Scientist: How does a nanobody grip a site where greasy side chains lie among acidic ones and backbone groups need hydrogen-bond partners? The target is a bacterial YgiT-type zinc finger domain-containing protein.

Target: MKHCSIHGCPGEYFKQVINHLVTMSGKPVIIENVPAEVCQVCGDTLLDIETAEAIEGLLANPGQPVHTVPAYAMPEKAMAA

Starting nanobody: QVQLQQSGGGLVQAGGSLRLSCAASGRSSRIYEIGWFRQAPGKEREFVGGILGYSSRTTYADSVRGRFTISRDDAKATVYLQMNSLKPEDTAVYYCATLADRVRLSGFGDFDIWGQGTQVTVSS

A model of the two together, with the target as the first chain:
Amino acid sequence: MKHCSIHGCPGEYFKQVINHLVTMSGKPVIIENVPAEVCQVCGDTLLDIETAEAIEGLLANPGQPVHTVPAYAMPEKAMAA
Amino acid sequence: QVQLQQSGGGLVQAGGSLRLSCAASGRSSRIYEIGWFRQAPGKEREFVGGILGYSSRTTYADSVRGRFTISRDDAKATVYLQMNSLKPEDTAVYYCATLADRVRLSGFGDFDIWGQGTQVTVSS
Repeated sequence: MKHCSIHGCPGEYFKQVINHLVTMSGKPVIIENVPAEVCQVCGDTLLDIETAEAIEGLLANPGQPVHTVPAYAMPEKAMAA
Repeated sequence: QVQLQQSGGGLVQAGGSLRLSCAASGRSSRIYEIGWFRQAPGKEREFVGGILGYSSRTTYADSVRGRFTISRDDAKATVYLQMNSLKPEDTAVYYCATLADRVRLSGFGDFDIWGQGTQVTVSS
């Protein structure tokens, strides 16, 4: 295990799989099953370079989505402020 | 292993501007994240600001917010620190830093690859 690299954080990184939200062509896209290291205390999240390169390759040529999720917007009243 | 090459420092009068550059080399990979730090004589190194690769999110220390701007040019694998409205208290050696084999998705923490340092001197 690796100690957290956020200043003042006593945590350690643990390997886990995450969902990663990115913006592609102005739209939100979720990339599922991303291997990552996440600090159990502060939530700092690290990807290895190979994973980051794979994500960018996917975003350049995404193909067909594996499934879709519902998206909701804040009500118009809240956005008018 | 990735190396960071800095340039762009020097002497400037108070109120002036400088742009620092931090270029990555030694690997053909892009820059995902860069932190900027500075160390004035007799003081500890302090965080100035940083940029994250995926989000292009920037953050700045309170002492420089509104005066310094970080940007990047992915084609040149270079990150810039634009320093405006410089004050004598900004005098320091400035360092850029990154992670060798990781990409951080949130926040800025300790780094393991450091540039060589660039002197910035602001005269009153």

Colleague: It has to suit each kind of chemistry. The structures and outcomes here come from computer prediction, not from an assay. Numbering runs sequentially along each chain, with no antibody scheme. Each mutant is built on the best design so far, the reference, and replaces it only by doing better.

Scientist: The binder's R104, in CDR3, hydrogen-bonds to target S5, rests against L46 and forms a salt bridge with D44. Does R104M damage the interface?

Colleague: Yes, predicted binding suffers, and the model cannot place the mutant reliably. Methionine is long but uncharged, so it probably cannot replace those polar contacts.

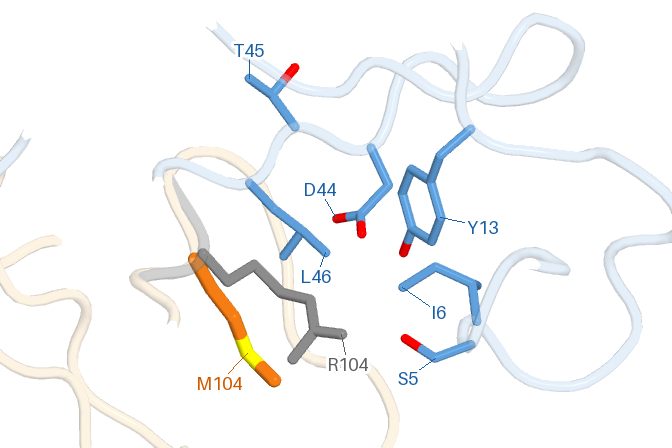
R104M by target S5, D44 and L46, with the old side chain gray, the new one orange and target residues blue. Dashes in these pictures mark polar contacts in a single prediction; the text counts only contacts that most of the models share.

Scientist: V103 pairs its backbone with target L47 and touches A52. Is V103G bad news?

Colleague: Yes, predicted binding falls sharply, and the pose is uncertain. Glycine can still make backbone bonds, but may leave the loop too floppy to hold them.

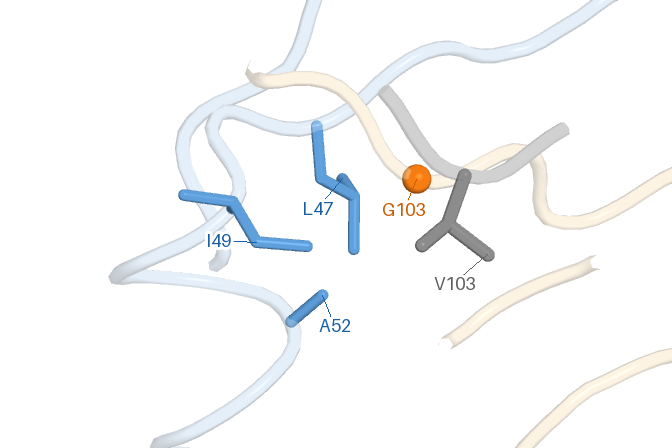
V103G by target L47, I49 and A52.

Scientist: In CDR3, A100 grazes target I49 and S106 grazes D44. How does the mutant with A100S and S106T compare?

Colleague: It is predicted to bind about as the reference does, so neither is kept. S100 still grazes I49, while T106 hydrogen-bonds to target D44 and the T45 backbone, with no evident net gain.

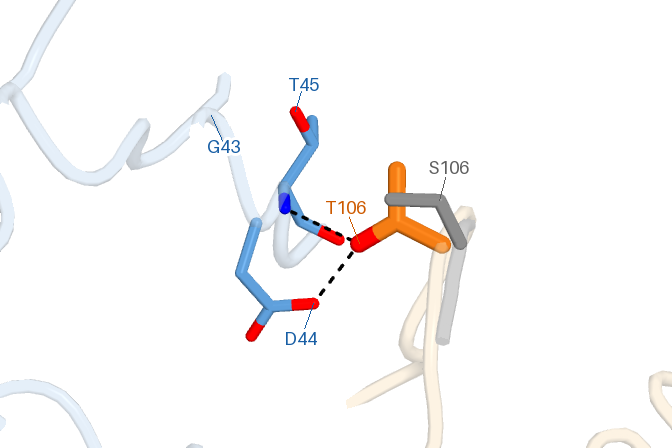
S106T by target D44 and T45.

Scientist: L105 lies against target H20, T45 and L47, pairing backbones with T45, while F108 brushes I6. Weaker or stronger with L105Y and F108M?

Colleague: Weaker, by prediction. No dependable pose emerges, and either mutation could be responsible.

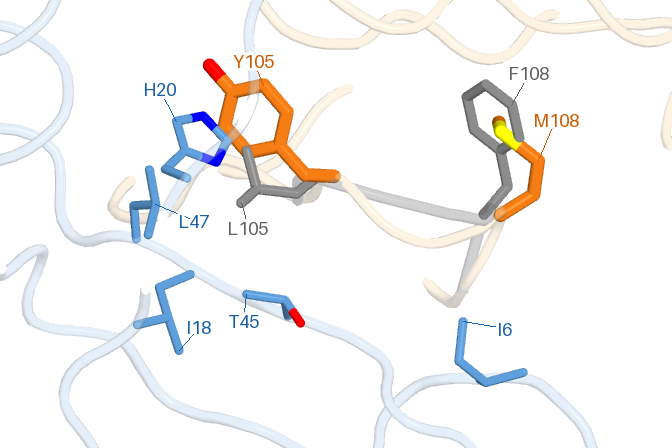
L105Y and F108M by target I6, H20, T45 and L47.

Scientist: Back to R104 and its salt bridge with target D44. Does R104K hurt?

Colleague: Yes, binding likely suffers, and the pose is unresolved. Charge alone seems insufficient: arginine's broad guanidinium may reach target S5 and D44 together as lysine cannot.

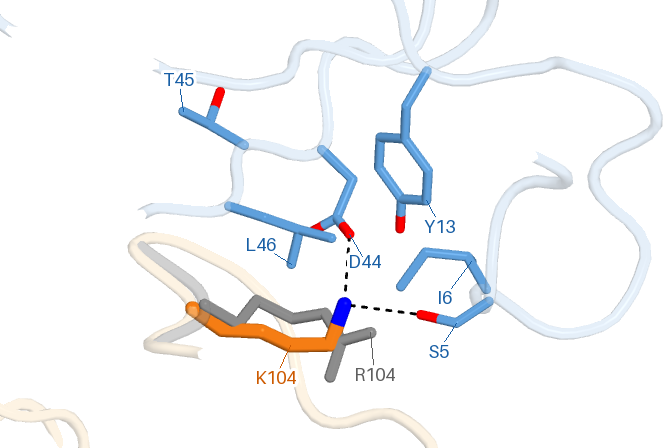
R104K by target S5, D44 and L46.

Scientist: G109, in CDR3, only skims target S5 and I6. Is G109E bad news?

Colleague: No, predicted binding rises greatly, and this becomes the reference. E109 settles against target I6, and binder S106 gains hydrogen bonds to target D44 and the T45 backbone. Binder V103 loses target A52, and D110 loses its backbone bond to S5. Replacing glycine may steady the loop, though the contacts hardly explain so large a gain.

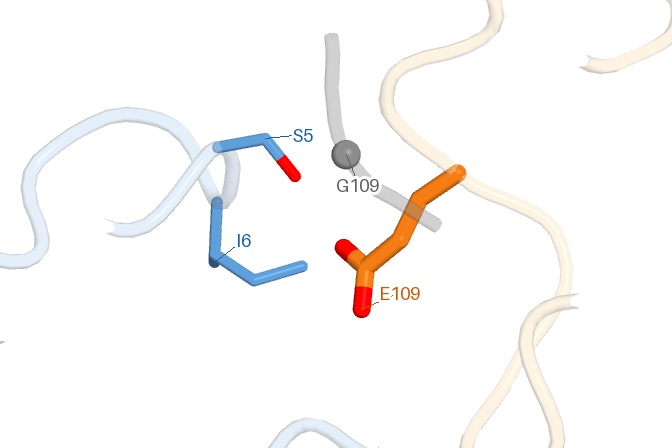
G109E by target S5 and I6.

Scientist: S55, in CDR2, brushes target V22 and T23. R102, in CDR3, salt-bridges target E37 and touches L46, though it sits near the positive K2. How do S55P and R102S fare together?

Colleague: The mutant is predicted to bind more weakly. P55 meets target V22 and S102 keeps L46, but the salt bridge goes, as does binder S106's bond to target T45. Either mutation could account for the loss.

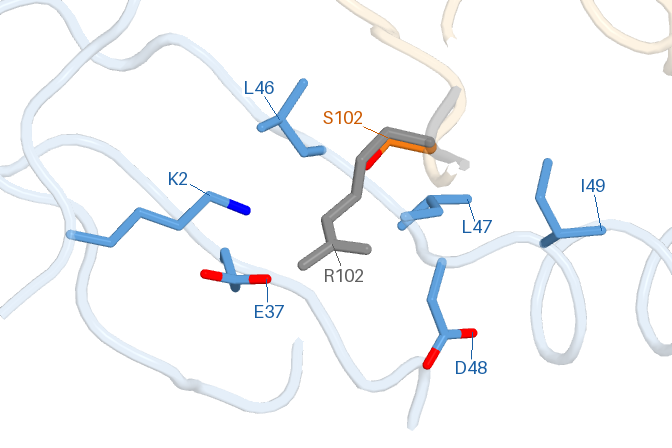
R102S by target K2, E37 and L46.

Scientist: Y54, in CDR2, hydrogen-bonds to target H20 and lies against I55 and E56. Weaker or stronger with Y54K?

Colleague: Weaker, in the model. The pose shifts, leaving K54 by target E53 and E56, and binder S106 loses its hydrogen bonds. Nearby acids apparently cannot make up for a ring reaching target H20 and I55.

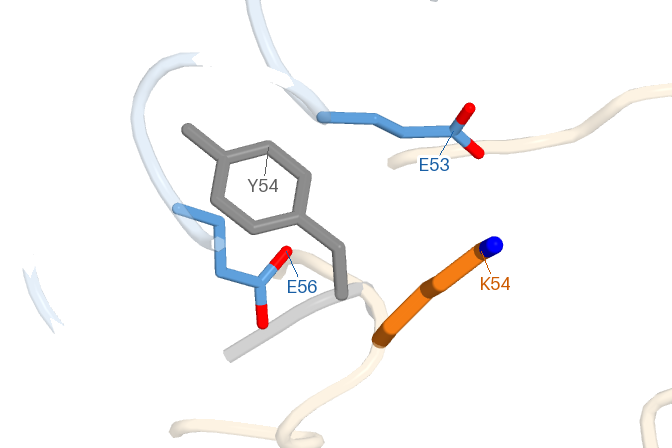
Y54K by target E53 and E56, with the old binder laid onto the new pose.

Scientist: Does R102G alone damage the interface, given the arginine's contacts with target E37 and L46?

Colleague: Yes, binding likely suffers. G102 merely skims target L47, D48 and I49. The salt bridge and packing were probably worth more than any repulsion from target K2.

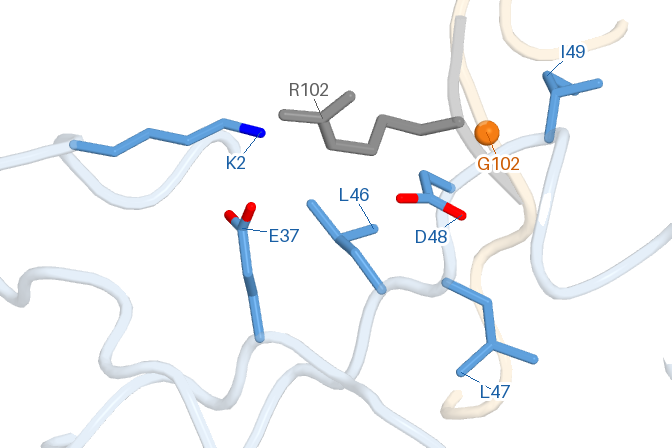
R102G by target K2, E37 and L46.

Scientist: Y32, in CDR1, covers target I49, A52, E53 and E56, hydrogen-bonding to the last. Is Y32S bad news?

Colleague: Yes, predicted binding drops steeply. S32 makes no lasting contact, and binder Y54 loses its bond to target H20. Serine is presumably too short to reach the helix.

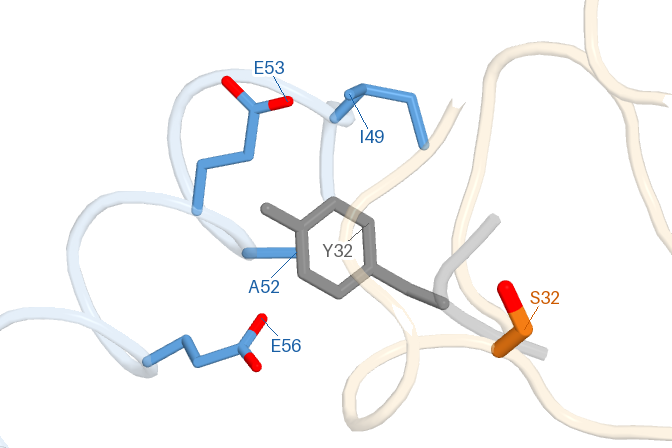
Y32S by target I49, A52, E53 and E56.

Scientist: How does L105Y alone compare, replacing the leucine against target H20, T45 and L47?

Colleague: It is predicted to bind far more weakly. Y105 keeps H20 and the T45 backbone pairing but loses L47, and binder S106 loses its bond to T45. The larger, more polar ring probably fits this spot poorly.

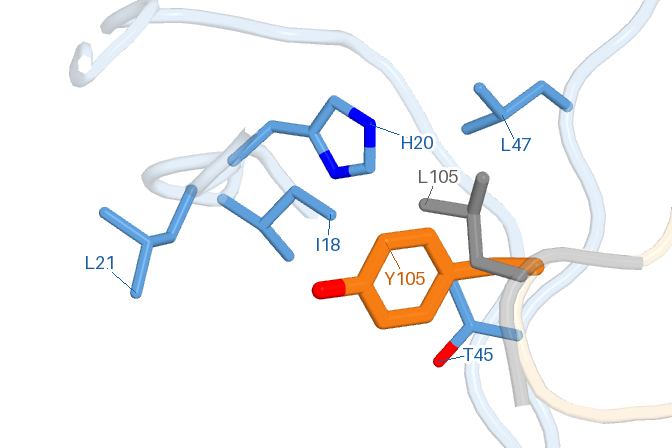
L105Y by target H20, T45 and L47.

Scientist: R30, in CDR1, salt-bridges target E56, and Y54 spans target H20, I55 and E56. Weaker or stronger with R30S and Y54H?

Colleague: Weaker, by prediction. S30 has no stable partner, and H54 keeps only E56 in a shifted pose. Both give up contacts, so the blame cannot be divided.

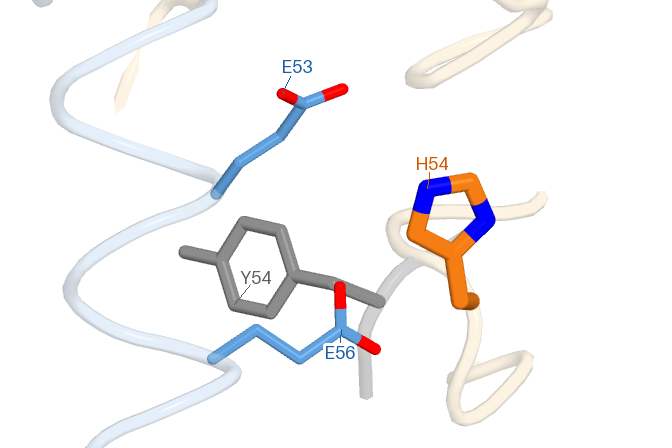
Y54H by target E53 and E56, with the old binder laid onto the new pose.

Scientist: In CDR2, G53 has no consistent contact and S55 brushes target V22 and T23. Do G53L and S55I damage the interface?

Colleague: No, they likely benefit binding, and both join G109E in the reference. L53 grazes target E56, while binder I55 nestles against target V22 and L59. Binder Y54 now reaches target L47, and R57 hydrogen-bonds to the target's L21 backbone. Added hydrophobic burial is a plausible cause, though neither mutation is tested alone.

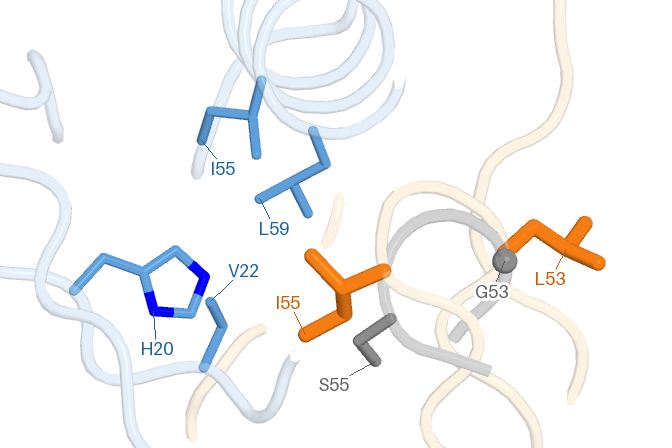
S55I and G53L by target H20, V22, I55 and L59.

Scientist: Y32 covers the target helix from I49 to E56, and S106 bonds to target D44 and T45. Are Y32K and S106N bad news?

Colleague: No, the prediction is about neutral, so the reference stays. K32 still lies along target I49 and A52 and salt-bridges E56, while framework R72 loses its bridge to that acid. N106 bonds to target T45 but not D44. Lysine may supply the reach that serine lacked, unless the two mutations offset each other.

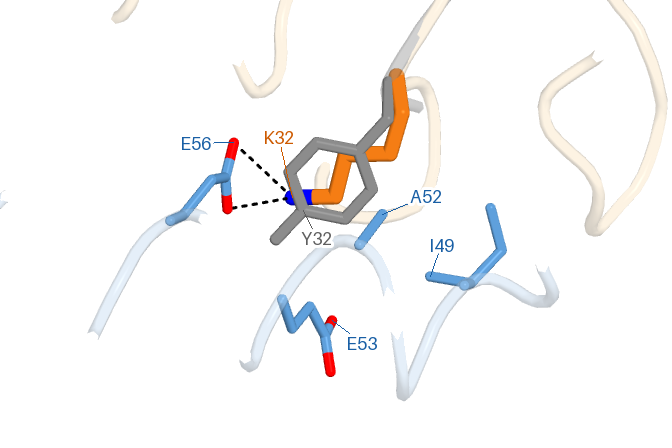
Y32K by target I49, A52, E53 and E56.

Scientist: Y54 now touches target H20, L47, A52 and I55, and L105 touches H20 and T45. How does the mutant with Y54W and L105F bind?

Colleague: Far more weakly, the model predicts. F105 adds target I18 and L47, but W54 loses A52 and the hydrogen bond to H20. Binder I55 leaves target L59, and R57 loses its bond to L21. The bigger rings may crowd each other around H20, though their effects are not separated.

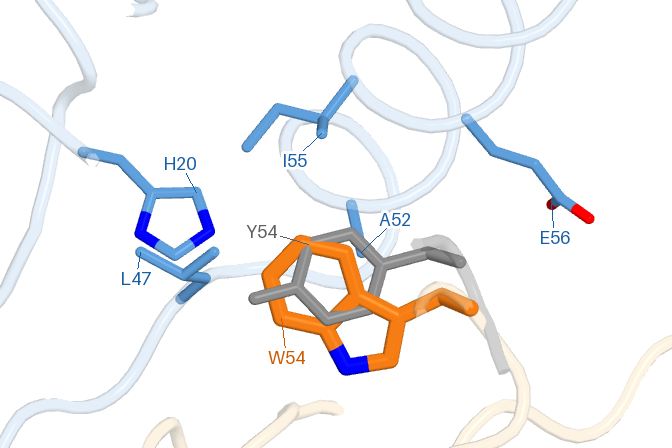
Y54W by target H20, L47, A52 and I55.

Scientist: D101, in CDR3, skims target D48 and I49, while R104 engages S5, I6, D44 and L46. Weaker or stronger with D101L and R104I?

Colleague: Much weaker by prediction, with no trustworthy pose. Losing the arginine fits the earlier results at 104, but D101L may contribute.

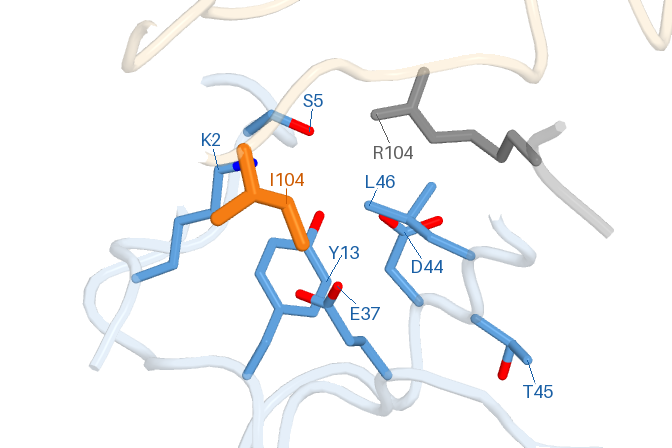
R104I by target S5, D44 and L46, with the mutant laid onto the earlier design's pose.

Scientist: Which design comes out best?

Colleague: The one carrying G53L, S55I and G109E. It is predicted to bind far better than the start, with a confidently modelled interface.

Final nanobody: QVQLQQSGGGLVQAGGSLRLSCAASGRSSRIYEIGWFRQAPGKEREFVGGILLYISRTTYADSVRGRFTISRDDAKATVYLQMNSLKPEDTAVYYCATLADRVRLSGFEDFDIWGQGTQVTVSS

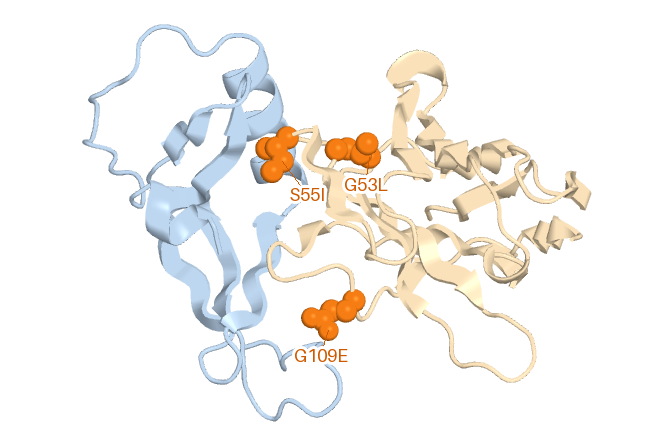
The final complex, with the target pale blue, the binder pale orange and the changed side chains as orange spheres.

Scientist: So what does this target want?

Colleague: The predictions favor a CDR3 that pairs backbones with target T45 and L47, using V103 and L105, with arginine at 104 for target S5 and D44. They favor glutamate over glycine at 109, by target I6, and arginine at 102 over L46, although its bridge to E37 is absent from the final model. On the helical side, they favor a long side chain at 32, tyrosine at 54 for target H20, and the hydrophobic pair L53 and I55, the latter against target V22 and L59. They disfavor glycine at 102 or 103, serine at 32, lysine at 54, any tested replacement for R104, and aromatic rings at 105, with tyrosine the clearest case.